A binder for this site on an ABC transporter ATP-binding protein from the Terrabacteria group has to satisfy several kinds of chemistry at once. Leucines, tyrosines and a proline lie among charged side chains and loops with exposed backbone, and any polar group that gets covered must give up its bonds to water.

The target sequence is MINLQNINKSFGNKRILENFDLTIEQGDFVVIHGASGKGKSTLLNIIGLLENPDSGTITFKGQTIHKEKDKLSFKRDDIAYVYQHYGLLENESILKNLTLPLNVDKKDQARIQDVMARVGLADMPLKTKVYTCSGGEQQRLAIARAILKQPSVIIADEPTGNLDDHNSDTIISLFKELNASGVTVVLATHEPAYFDIGNKEINLNDV

The starting design, a helical minibinder of 68 residues, is MEEVIRKAVKEALALARLHRRSGDHSQNARSSVGVFTEDLLFFLAPDATGDEGDAMRSEVRRRVRELA

Predicted complex (target, then binder):
């Protein structure tokens, strides 16, 4: 599905990736971990087509990425992103946050209510302002927005980093459920409890 | 085209300023604004591909960077 060949990336004198190879198959659950500053977010951004390597080759679903325009359909149709700090408009409603950046009809209440139930928020009114939600609830809403995009790949950058242990376990269970349904998951974390939750583990401390 | 750009800038800027107020200048924060902007423009201007689409995305990113 995603292939990185001979990837190099540096910022100034700091080498983040050197001759790095990675193959991600469809349906993989990849866990990337390493100490702060070891390049977890940089690697995720390269995989997610948000950042260019300095050199090397990226192939996405059999298409080699040469130009920015090669990325557009994959970023539109295939990739959804989940971030540590949610990426939600806190002064706007749940409904607006789930539908604004997506081609989802606000009037399709059945579809929207279904995704709310899938993330464990079935009883939360859609007019609720996001700033009144807990961090755990906001991360579930970010995952709900990702689900509504119908991606083949979810990129998750420290998705439990601001959460307590209970909420973290619930968020990880949602990613496992999505992966079991056929979605490829690429997740970065620094939390040792989650290093082995997937079928492929990448330790950037050893790279 | 200008109306789409203004709407996209409004929403993307709100997210950028949220990260700024919380002191989050991380790569994660910048990426989330960029992704939000791209998704929003895919929705607001689904037919804007090629050079027109590239110009629109660049202009939205430019305004958000200046105003944030």
């Amino acid at each position: 599905m995603i292939n990185l060949q001979n990837i190099n990336k540096s910022f100034g004198n700091k080498r983040i990736l050197e001759n790095f190879d990675l193959t991600i198959e469809q349906g993989d659950f990849v866990v990337i971990h390493g100490a702060s500053g070891k390049g977890k977010s940089t690697l995720l951004n390269i995989i997610g087509l948000l950042e260019n390597p300095d050199s090397g080759t990226i192939t996405f679903k059999g298409q080699t990425i040469h130009k920015e325009k090669d990325k557009l359909s994959f970023k539109r149709d295939d990739i959804a992103y989940v971030y540590q700090h949610y990426g939600l408009l806190e002064n706007e409603s749940i409904l607006k946050n789930l539908t604004l950046p997506l081609n989802v009809d606000k009037k399709d209440q059945a579809r929207i209510q279904d995704v709310m139930a899938r993330v464990g928020l079935a009883d939360m009114p859609l007019k609720t302002k996001v700033y009144t939600c807990s961090g755990g609830e906001q991360q579930r809403l970010a995952i709900a927005r990702a689900i509504l995009k119908q991606p083949s790949v979810i990129i998750a950058d420290e998705p439990t980093g601001n959460l307590d242990d209970h909420n973290s376990d619930t968020i990880i269970s949602l990613f496992k459920e999505l992966n079991a349904s056929g979605v490829t998951v690429v997740l970065a974390t620094h939390e040792p409890a989650y290093f082995d939750i997937g079928n492929k583990e990448i330790n950037l401390n050893d790279v | 085209m200008e109306e789409v750009i203004r709407k996209a800038v409004k929403e993307a800027l709100a997210l950028a300023r949220l990260h700024r107020r919380s002191g989050d200048h991380s790569q994660n924060a910048r990426s989330s604004v960029g992704v939000f902007t791209e998704d929003l423009l895919f929705f607001l201007a689904p037919d804007a591909t090629g050079d027109e689409g590239d110009a629109m995305r660049s202009e939205v990113r430019r305004r958000v960077r200046e105003l944030a």

All structures and changes in binding here are computed predictions, not measurements. Each variant carries mutations in the binder and is compared with the working design, the best one so far.

Q: What does mutating aspartate 39 to valine do to the predicted strength of the complex?

A: It weakens it greatly. Asp39, in the binder's second helix, rests against target Pro101 and forms a salt bridge with target Lys149. The valine variant has no reliable bound arrangement, so its contacts cannot be read. Valine removes the charge, but it also branches at the beta carbon, next to the backbone, a shape that may fit this helical position poorly. The starting design stays.

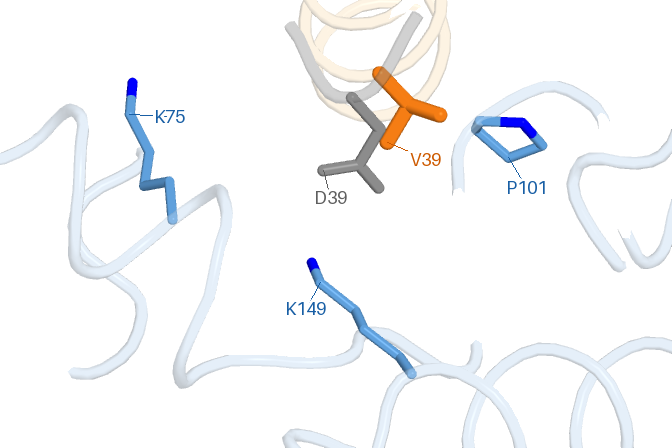
Aspartate 39 to valine near target Lys75, Pro101 and Lys149, with the old side chain gray, the new one orange and target residues blue. Dashes in these pictures mark polar contacts in a single prediction; the description keeps to bonds found in a majority of the models.

Q: Would mutating asparagine 28 to tyrosine disrupt binding to the target?

A: Yes, predicted binding is severely disrupted. Asn28, early in the binder's second helix, touches target Tyr83 and hydrogen bonds to both the side chain and backbone of target Asp157. With tyrosine, the binder cannot be placed with confidence. The ring is probably too bulky for a polar spot that suits an amide, and Asn28 stays.

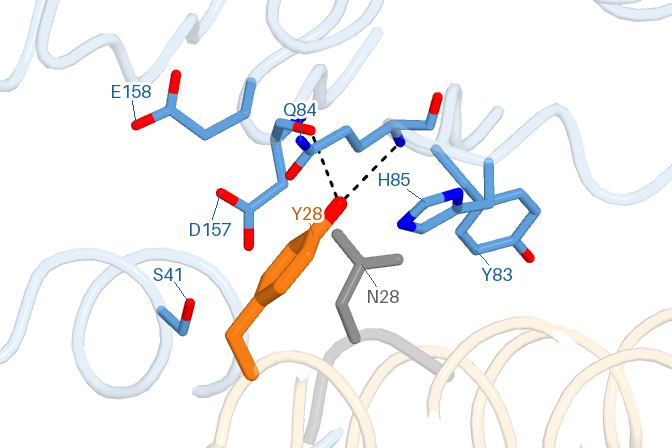
Asparagine 28 to tyrosine near target Tyr83, Gln84, His85 and Asp157.

Q: Which tag fits the aspartate 39 to isoleucine variant: better, worse or tie?

A: Worse, by a wide predicted margin. No dependable complex emerges to show what replaces the aspartate's contacts with target Pro101 and Lys149. Isoleucine is beta-branched like valine, which suggests that greasy bulk close to the backbone is unwelcome here. The working design is unchanged.

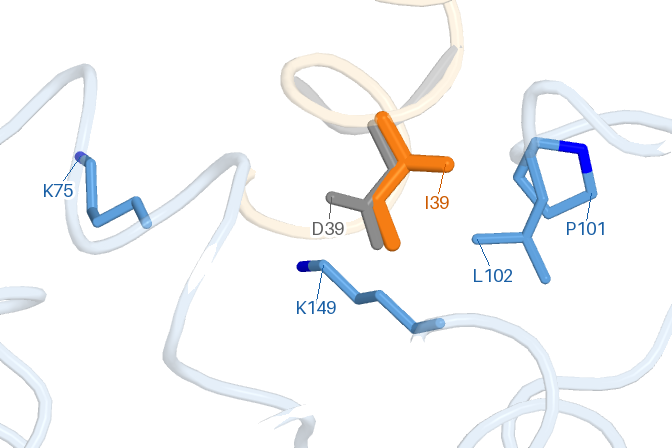
Aspartate 39 to isoleucine, laid onto the earlier design's pose, near target Pro101, Leu102 and Lys149.

Q: Assuming the phenylalanine 43 to lysine variant were built, would it beat the working design at binding the target?

A: Most likely, yes, and the predicted gain is large. Phe43, late in the binder's second helix, lies against target Leu102 and Asn103. Lysine still touches Leu102 and adds hydrogen bonds to the backbone of target Thr99, Leu100 and Leu102, although binder Phe36 loses contact with target Leu89. A loop offering carbonyl oxygens plausibly suits an amine better than an aromatic ring, so the gain may come from removing the ring as well as from the new bonds. Lys43 is carried forward.

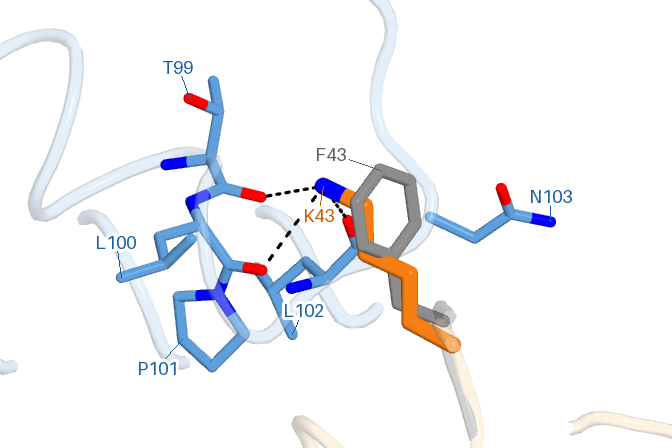
Phenylalanine 43 to lysine beside target residues Thr99 through Asn103.

Q: Does mutating glycine 53 to isoleucine make this binder stickier to the target?

A: Yes, it is predicted to be stickier. Gly53, in the binder's third helix, makes no lasting contact, whereas isoleucine reaches target Leu72. Binder Phe36 also regains target Leu89. The added hydrophobic contact, perhaps helped by a less flexible helix, seems to outweigh two new like-charge approaches: binder Asp54 to target Glu68, and binder Arg57 to target Lys75. Ile53 is kept.

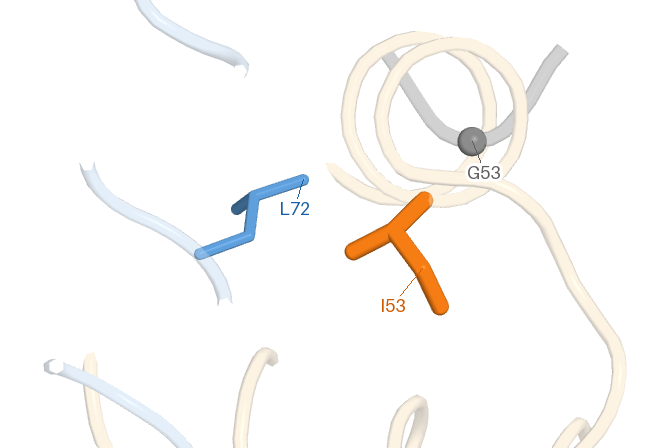
Glycine 53 to isoleucine beside target Leu72.

Q: What does mutating leucine 18 to glutamine do to the predicted strength of the complex?

A: It strengthens it. Leu18, in the binder's first helix, simply leans on target Glu90. Glutamine preserves that contact and hydrogen bonds to the backbone of target Leu88 and Glu90. Its amide can satisfy polar loop atoms as a hydrocarbon cannot, which probably explains the gain. Gln18 joins the working design.

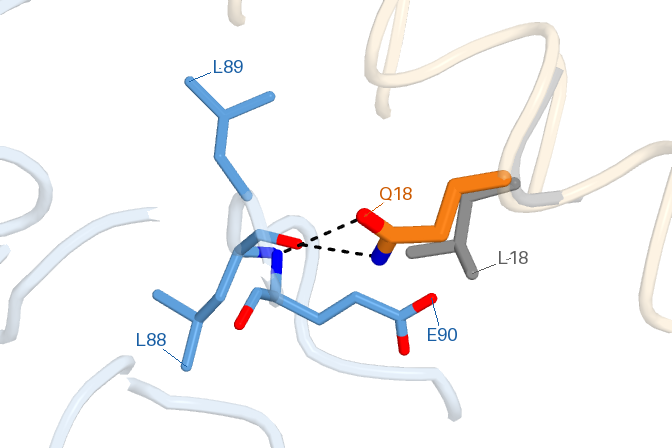
Leucine 18 to glutamine beside target Leu88, Leu89 and Glu90.

Q: Would mutating asparagine 28 to glutamine disrupt binding to the target?

A: No, modelled binding looks undisturbed. The longer amide retains the contact with target Tyr83 and the bonds to target Asp157, and it also bonds to the backbone of target Gln84. Meanwhile, binder Val35 loses touch with Tyr83. These changes may offset each other, and Asn28 stays.

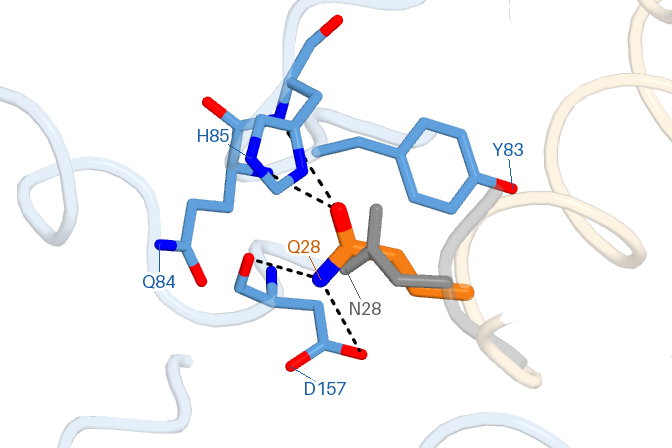
Asparagine 28 to glutamine among target Tyr83, Gln84, His85 and Asp157.

Q: Which tag fits the aspartate 39 to alanine variant: better, worse or tie?

A: A predicted tie. Alanine still touches target Pro101 but gives up the salt bridge to target Lys149, while binder Asn28 gains a bond to the backbone of target Gln84. The salt bridge thus appears dispensable in this design. That points to shape as the trouble with valine and isoleucine, though both were tried before the mutations now in place. Asp39 is retained.

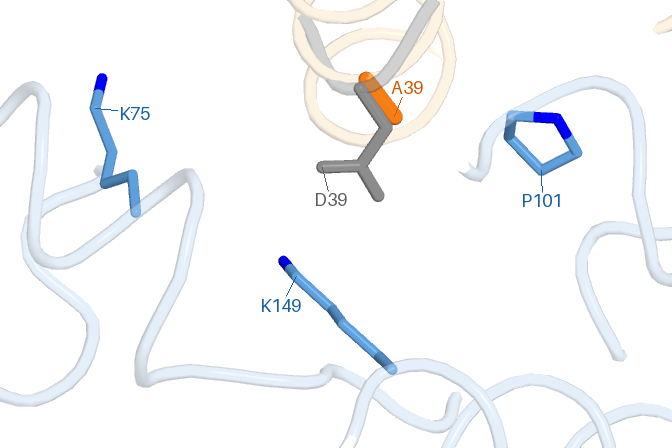
Aspartate 39 to alanine near target Lys75, Pro101 and Lys149.

Q: Assuming the glutamate 38 to proline variant were built, would it beat the working design at binding the target?

A: Probably not; it is predicted to fall far short. Binder Glu38 forms a salt bridge with target Lys75, and the proline variant finds no convincing placement on the target. Proline lacks both the charge and the backbone hydrogen that a helix needs, so it may distort the second helix, which supplies much of the interface. Glu38 stays.

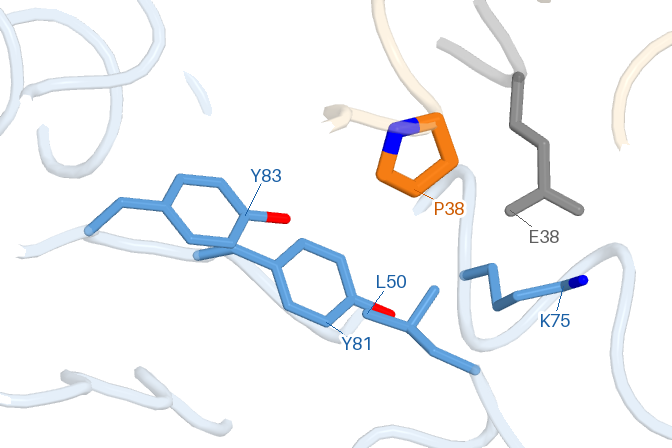
Glutamate 38 to proline near target Leu50, Lys75, Tyr81 and Tyr83.

Q: Does mutating glutamine 18 to methionine together with aspartate 39 to threonine make this binder stickier?

A: No, it is predicted to be less sticky. Methionine touches target Glu90 but loses the bonds to the backbone of target Leu88 and Glu90. Threonine, another beta-branched residue, exchanges target Pro101 and Lys149 for a contact with target Leu100. Either mutation could be responsible, and neither is kept.

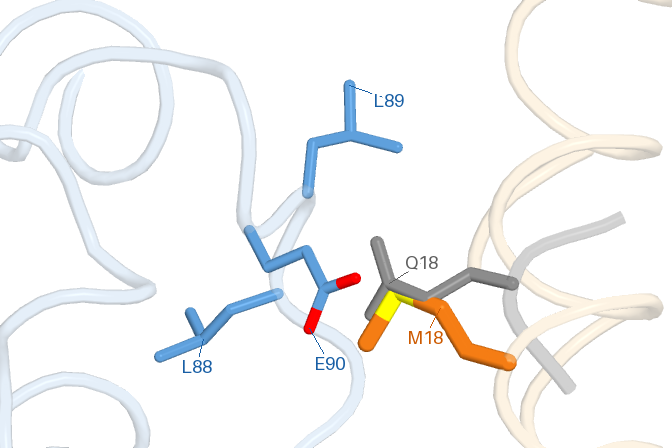
Glutamine 18 to methionine beside target Leu88, Leu89 and Glu90.

Q: What does mutating arginine 57 to lysine do to the predicted strength of the complex?

A: Nothing notable. Either side chain puts a positive charge from the binder's third helix near target Lys75, so any repulsion presumably persists. Binder Gln18 picks up a contact with target Leu89 without evident benefit. Arg57 remains.

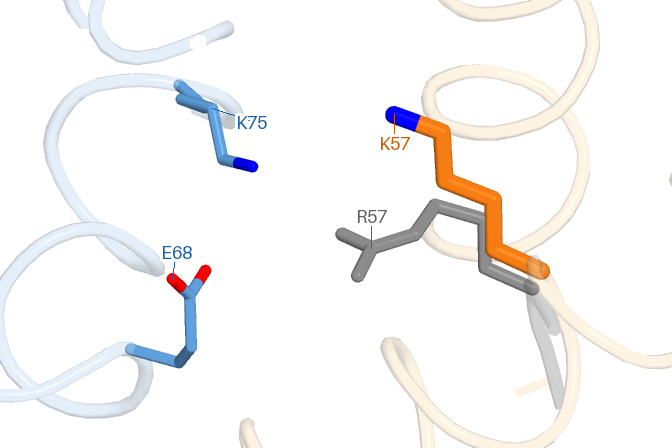
Arginine 57 to lysine near target Glu68 and Lys75.

Q: Would mutating glutamine 18 to leucine along with phenylalanine 42 to glutamine disrupt binding to the target?

A: Yes, computed binding is badly disrupted. Leucine forfeits the bonds to the backbone of target Leu88 and Glu90. In the binder's second helix, Phe42 lies across target Leu72, Lys75 and Arg76, while glutamine reaches only Leu72 and Arg76. The first mutation undoes an earlier gain, and the second may add to the loss, since a ring covers the hydrocarbon stems of lysine and arginine well. Its separate effect is untested, and both are dropped.

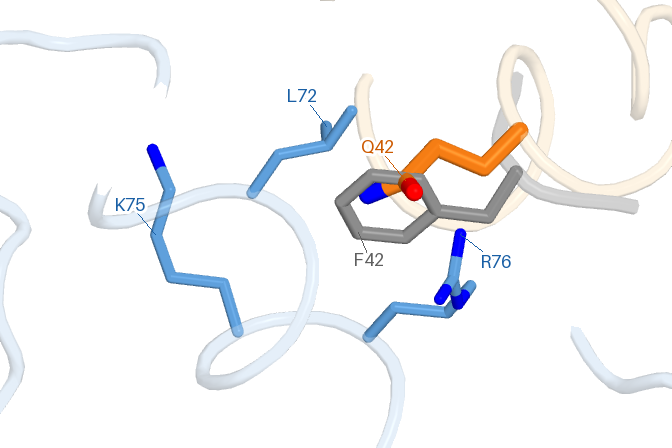
Phenylalanine 42 to glutamine beside target Leu72, Lys75 and Arg76.

Q: Which tag fits the variant combining asparagine 28 to glutamine with lysine 43 to alanine: better, worse or tie?

A: A tie, as modelled. Glutamine again keeps target Tyr83 and Asp157 and adds Gln84. Alanine touches target Leu102 but loses the lysine's bonds to that loop's backbone. Elsewhere, binder Leu40 gains target Pro101 and binder Val35 loses target Tyr83. Because the glutamine alone makes little difference, the earlier gain at position 43 may owe much to removing phenylalanine, though the new contacts could be compensating. Asn28 and Lys43 stay.

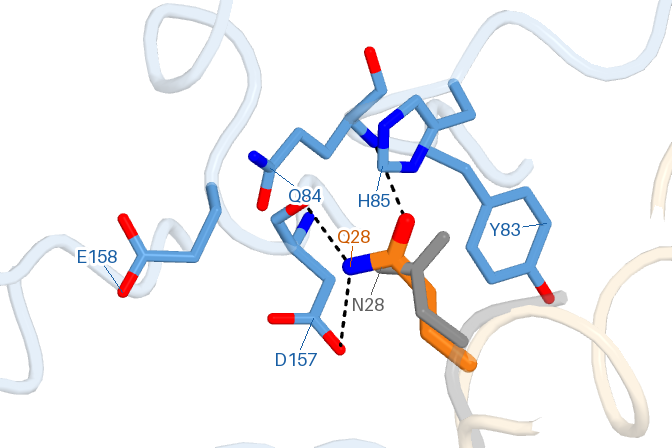
Asparagine 28 to glutamine near target Tyr83, Gln84, Asp157 and Glu158.

Q: Assuming the isoleucine 53 to leucine variant were built, would it beat the working design at binding the target?

A: Probably not; they are expected to be even. Both isomers meet target Leu72, although binder Val35 slips away from target Tyr83 in the variant. Hydrophobic reach seems to matter more here than the position of the branch. Ile53 is retained.

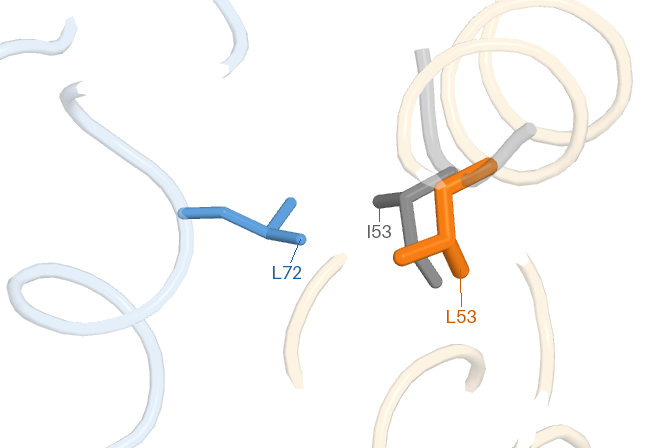
Isoleucine 53 to leucine beside target Leu72.

Q: Does mutating serine 32 to histidine make this binder stickier to the target?

A: No, the prediction is less sticky. Ser32, in the binder's second helix, sits against target Tyr83. Histidine extends to target His85 and Gly87 as well, and binder Leu15 gains target Leu89. However, binder Asn28 and Val35 both lose Tyr83, and Asn28 loses its bond to the backbone of target Asp157. The ring probably crowds its neighbours out of useful contacts, so Ser32 stays.

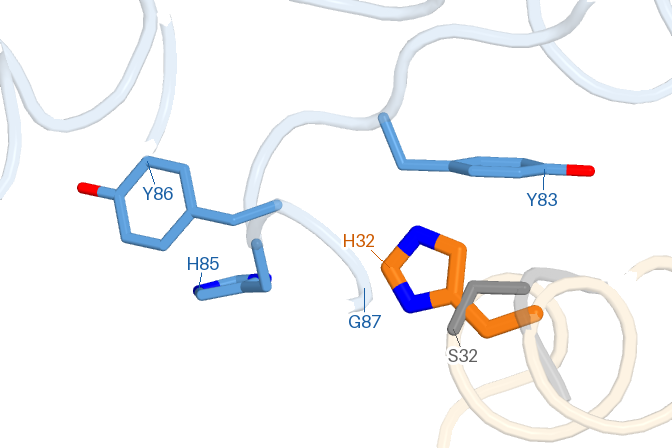
Serine 32 to histidine near target Tyr83, His85, Tyr86 and Gly87.

Q: What does mutating serine 31 to asparagine do to the predicted strength of the complex?

A: Nothing notable. Binder Ser31 touches target Tyr83, and asparagine adds a contact with target Leu50 and a hydrogen bond to target Asn45. Binder Asn28 also bonds to the backbone of target Gln84. The contacts do not explain why these additions bring no gain. Ser31 remains.

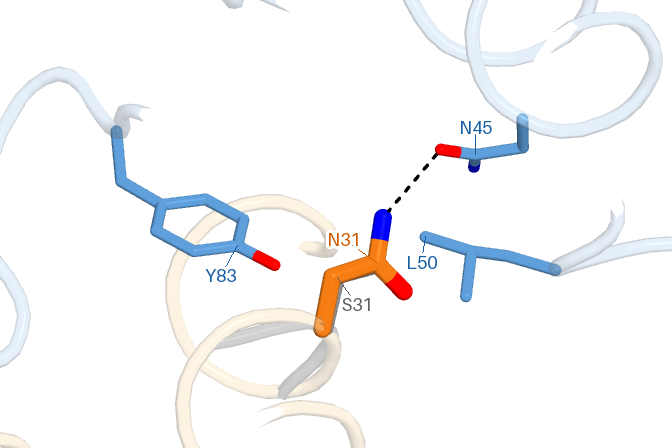
Serine 31 to asparagine near target Asn45, Leu50 and Tyr83.

Q: Would mutating leucine 15 to lysine disrupt binding to the target?

A: Yes, predicted binding suffers greatly. Leu15, in the binder's first helix, lies against target Gly87, whose lack of a side chain allows a close approach. The lysine variant yields no trustworthy bound structure. A likely cause is the cost of burying a charge where a nonpolar group used to sit. Leu15 stays.

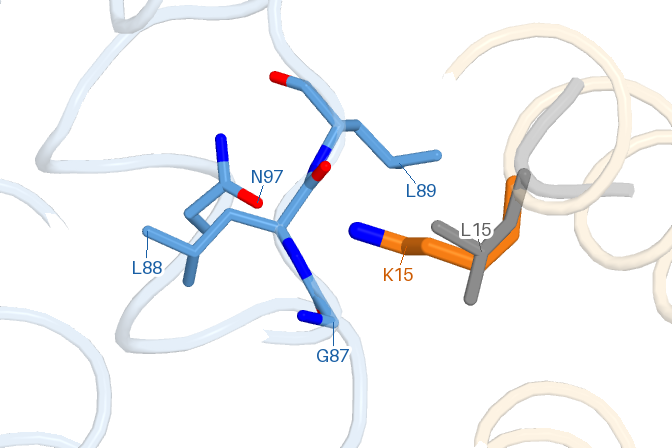
Leucine 15 to lysine, laid onto the earlier design's pose, near target Gly87, Leu88, Leu89 and Asn97.

Q: Which tag fits the variant combining leucine 44 to phenylalanine with aspartate 54 to leucine: better, worse or tie?

A: Better, by prediction. Leu44, in the binder's second helix, has no consistent contact, whereas phenylalanine reaches target Leu100. In the third helix, leucine removes a negative charge near target Glu68 and settles against target Glu68, Lys69 and Leu72. Binder Asp51 gains a salt bridge with target Lys69 and binder Leu15 meets target Leu89, while binder Ser31 loses target Tyr83. Added packing and reduced repulsion may both help, but neither mutation can be credited alone. Both are kept.

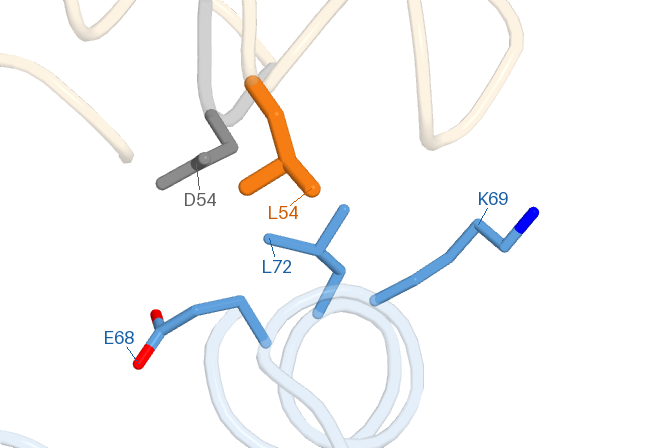
Aspartate 54 to leucine beside target Glu68, Lys69 and Leu72.

The best design overall carries Gln18, Lys43, Phe44, Ile53 and Leu54. Its interface is confidently modelled, and it is predicted to bind far better than the start.

Its sequence is MEEVIRKAVKEALALARQHRRSGDHSQNARSSVGVFTEDLLFKFAPDATGDEILAMRSEVRRRVRELA

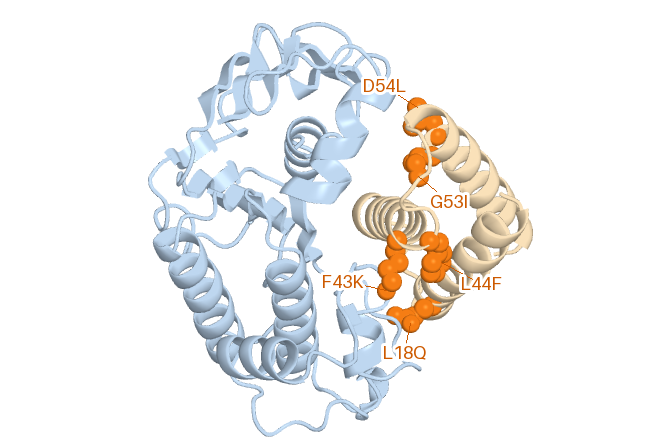
The final complex, with the target pale blue, the binder pale orange and the side chains that differ from the start as orange spheres.

The predictions favor a binder whose second helix carries most of the interface. That helix does well with an amide at 28 for target Asp157, a small residue at 32 beside target Tyr83, and lysine at 43 facing the backbone around target Leu100, where alanine also appears tolerable. It retains Glu38 opposite target Lys75 and the nonpolar Val35, Phe36, Leu40 and Phe42, although their individual contributions are not established. In the first helix, the predictions favor leucine at 15 against target Gly87 and glutamine at 18 to bond with the adjoining backbone. In the third, they favor isoleucine or leucine at 53 for target Leu72, with leucine at 54 and the second helix's phenylalanine at 44 supported as a pair.

They weigh against rings at binder positions 28, 32 and 43, beta-branched residues at 39, proline at 38 and lysine at 15. Extra contacts alone do not ensure a predicted gain, so the favored side chain is one that matches the local polarity and leaves room for its neighbours.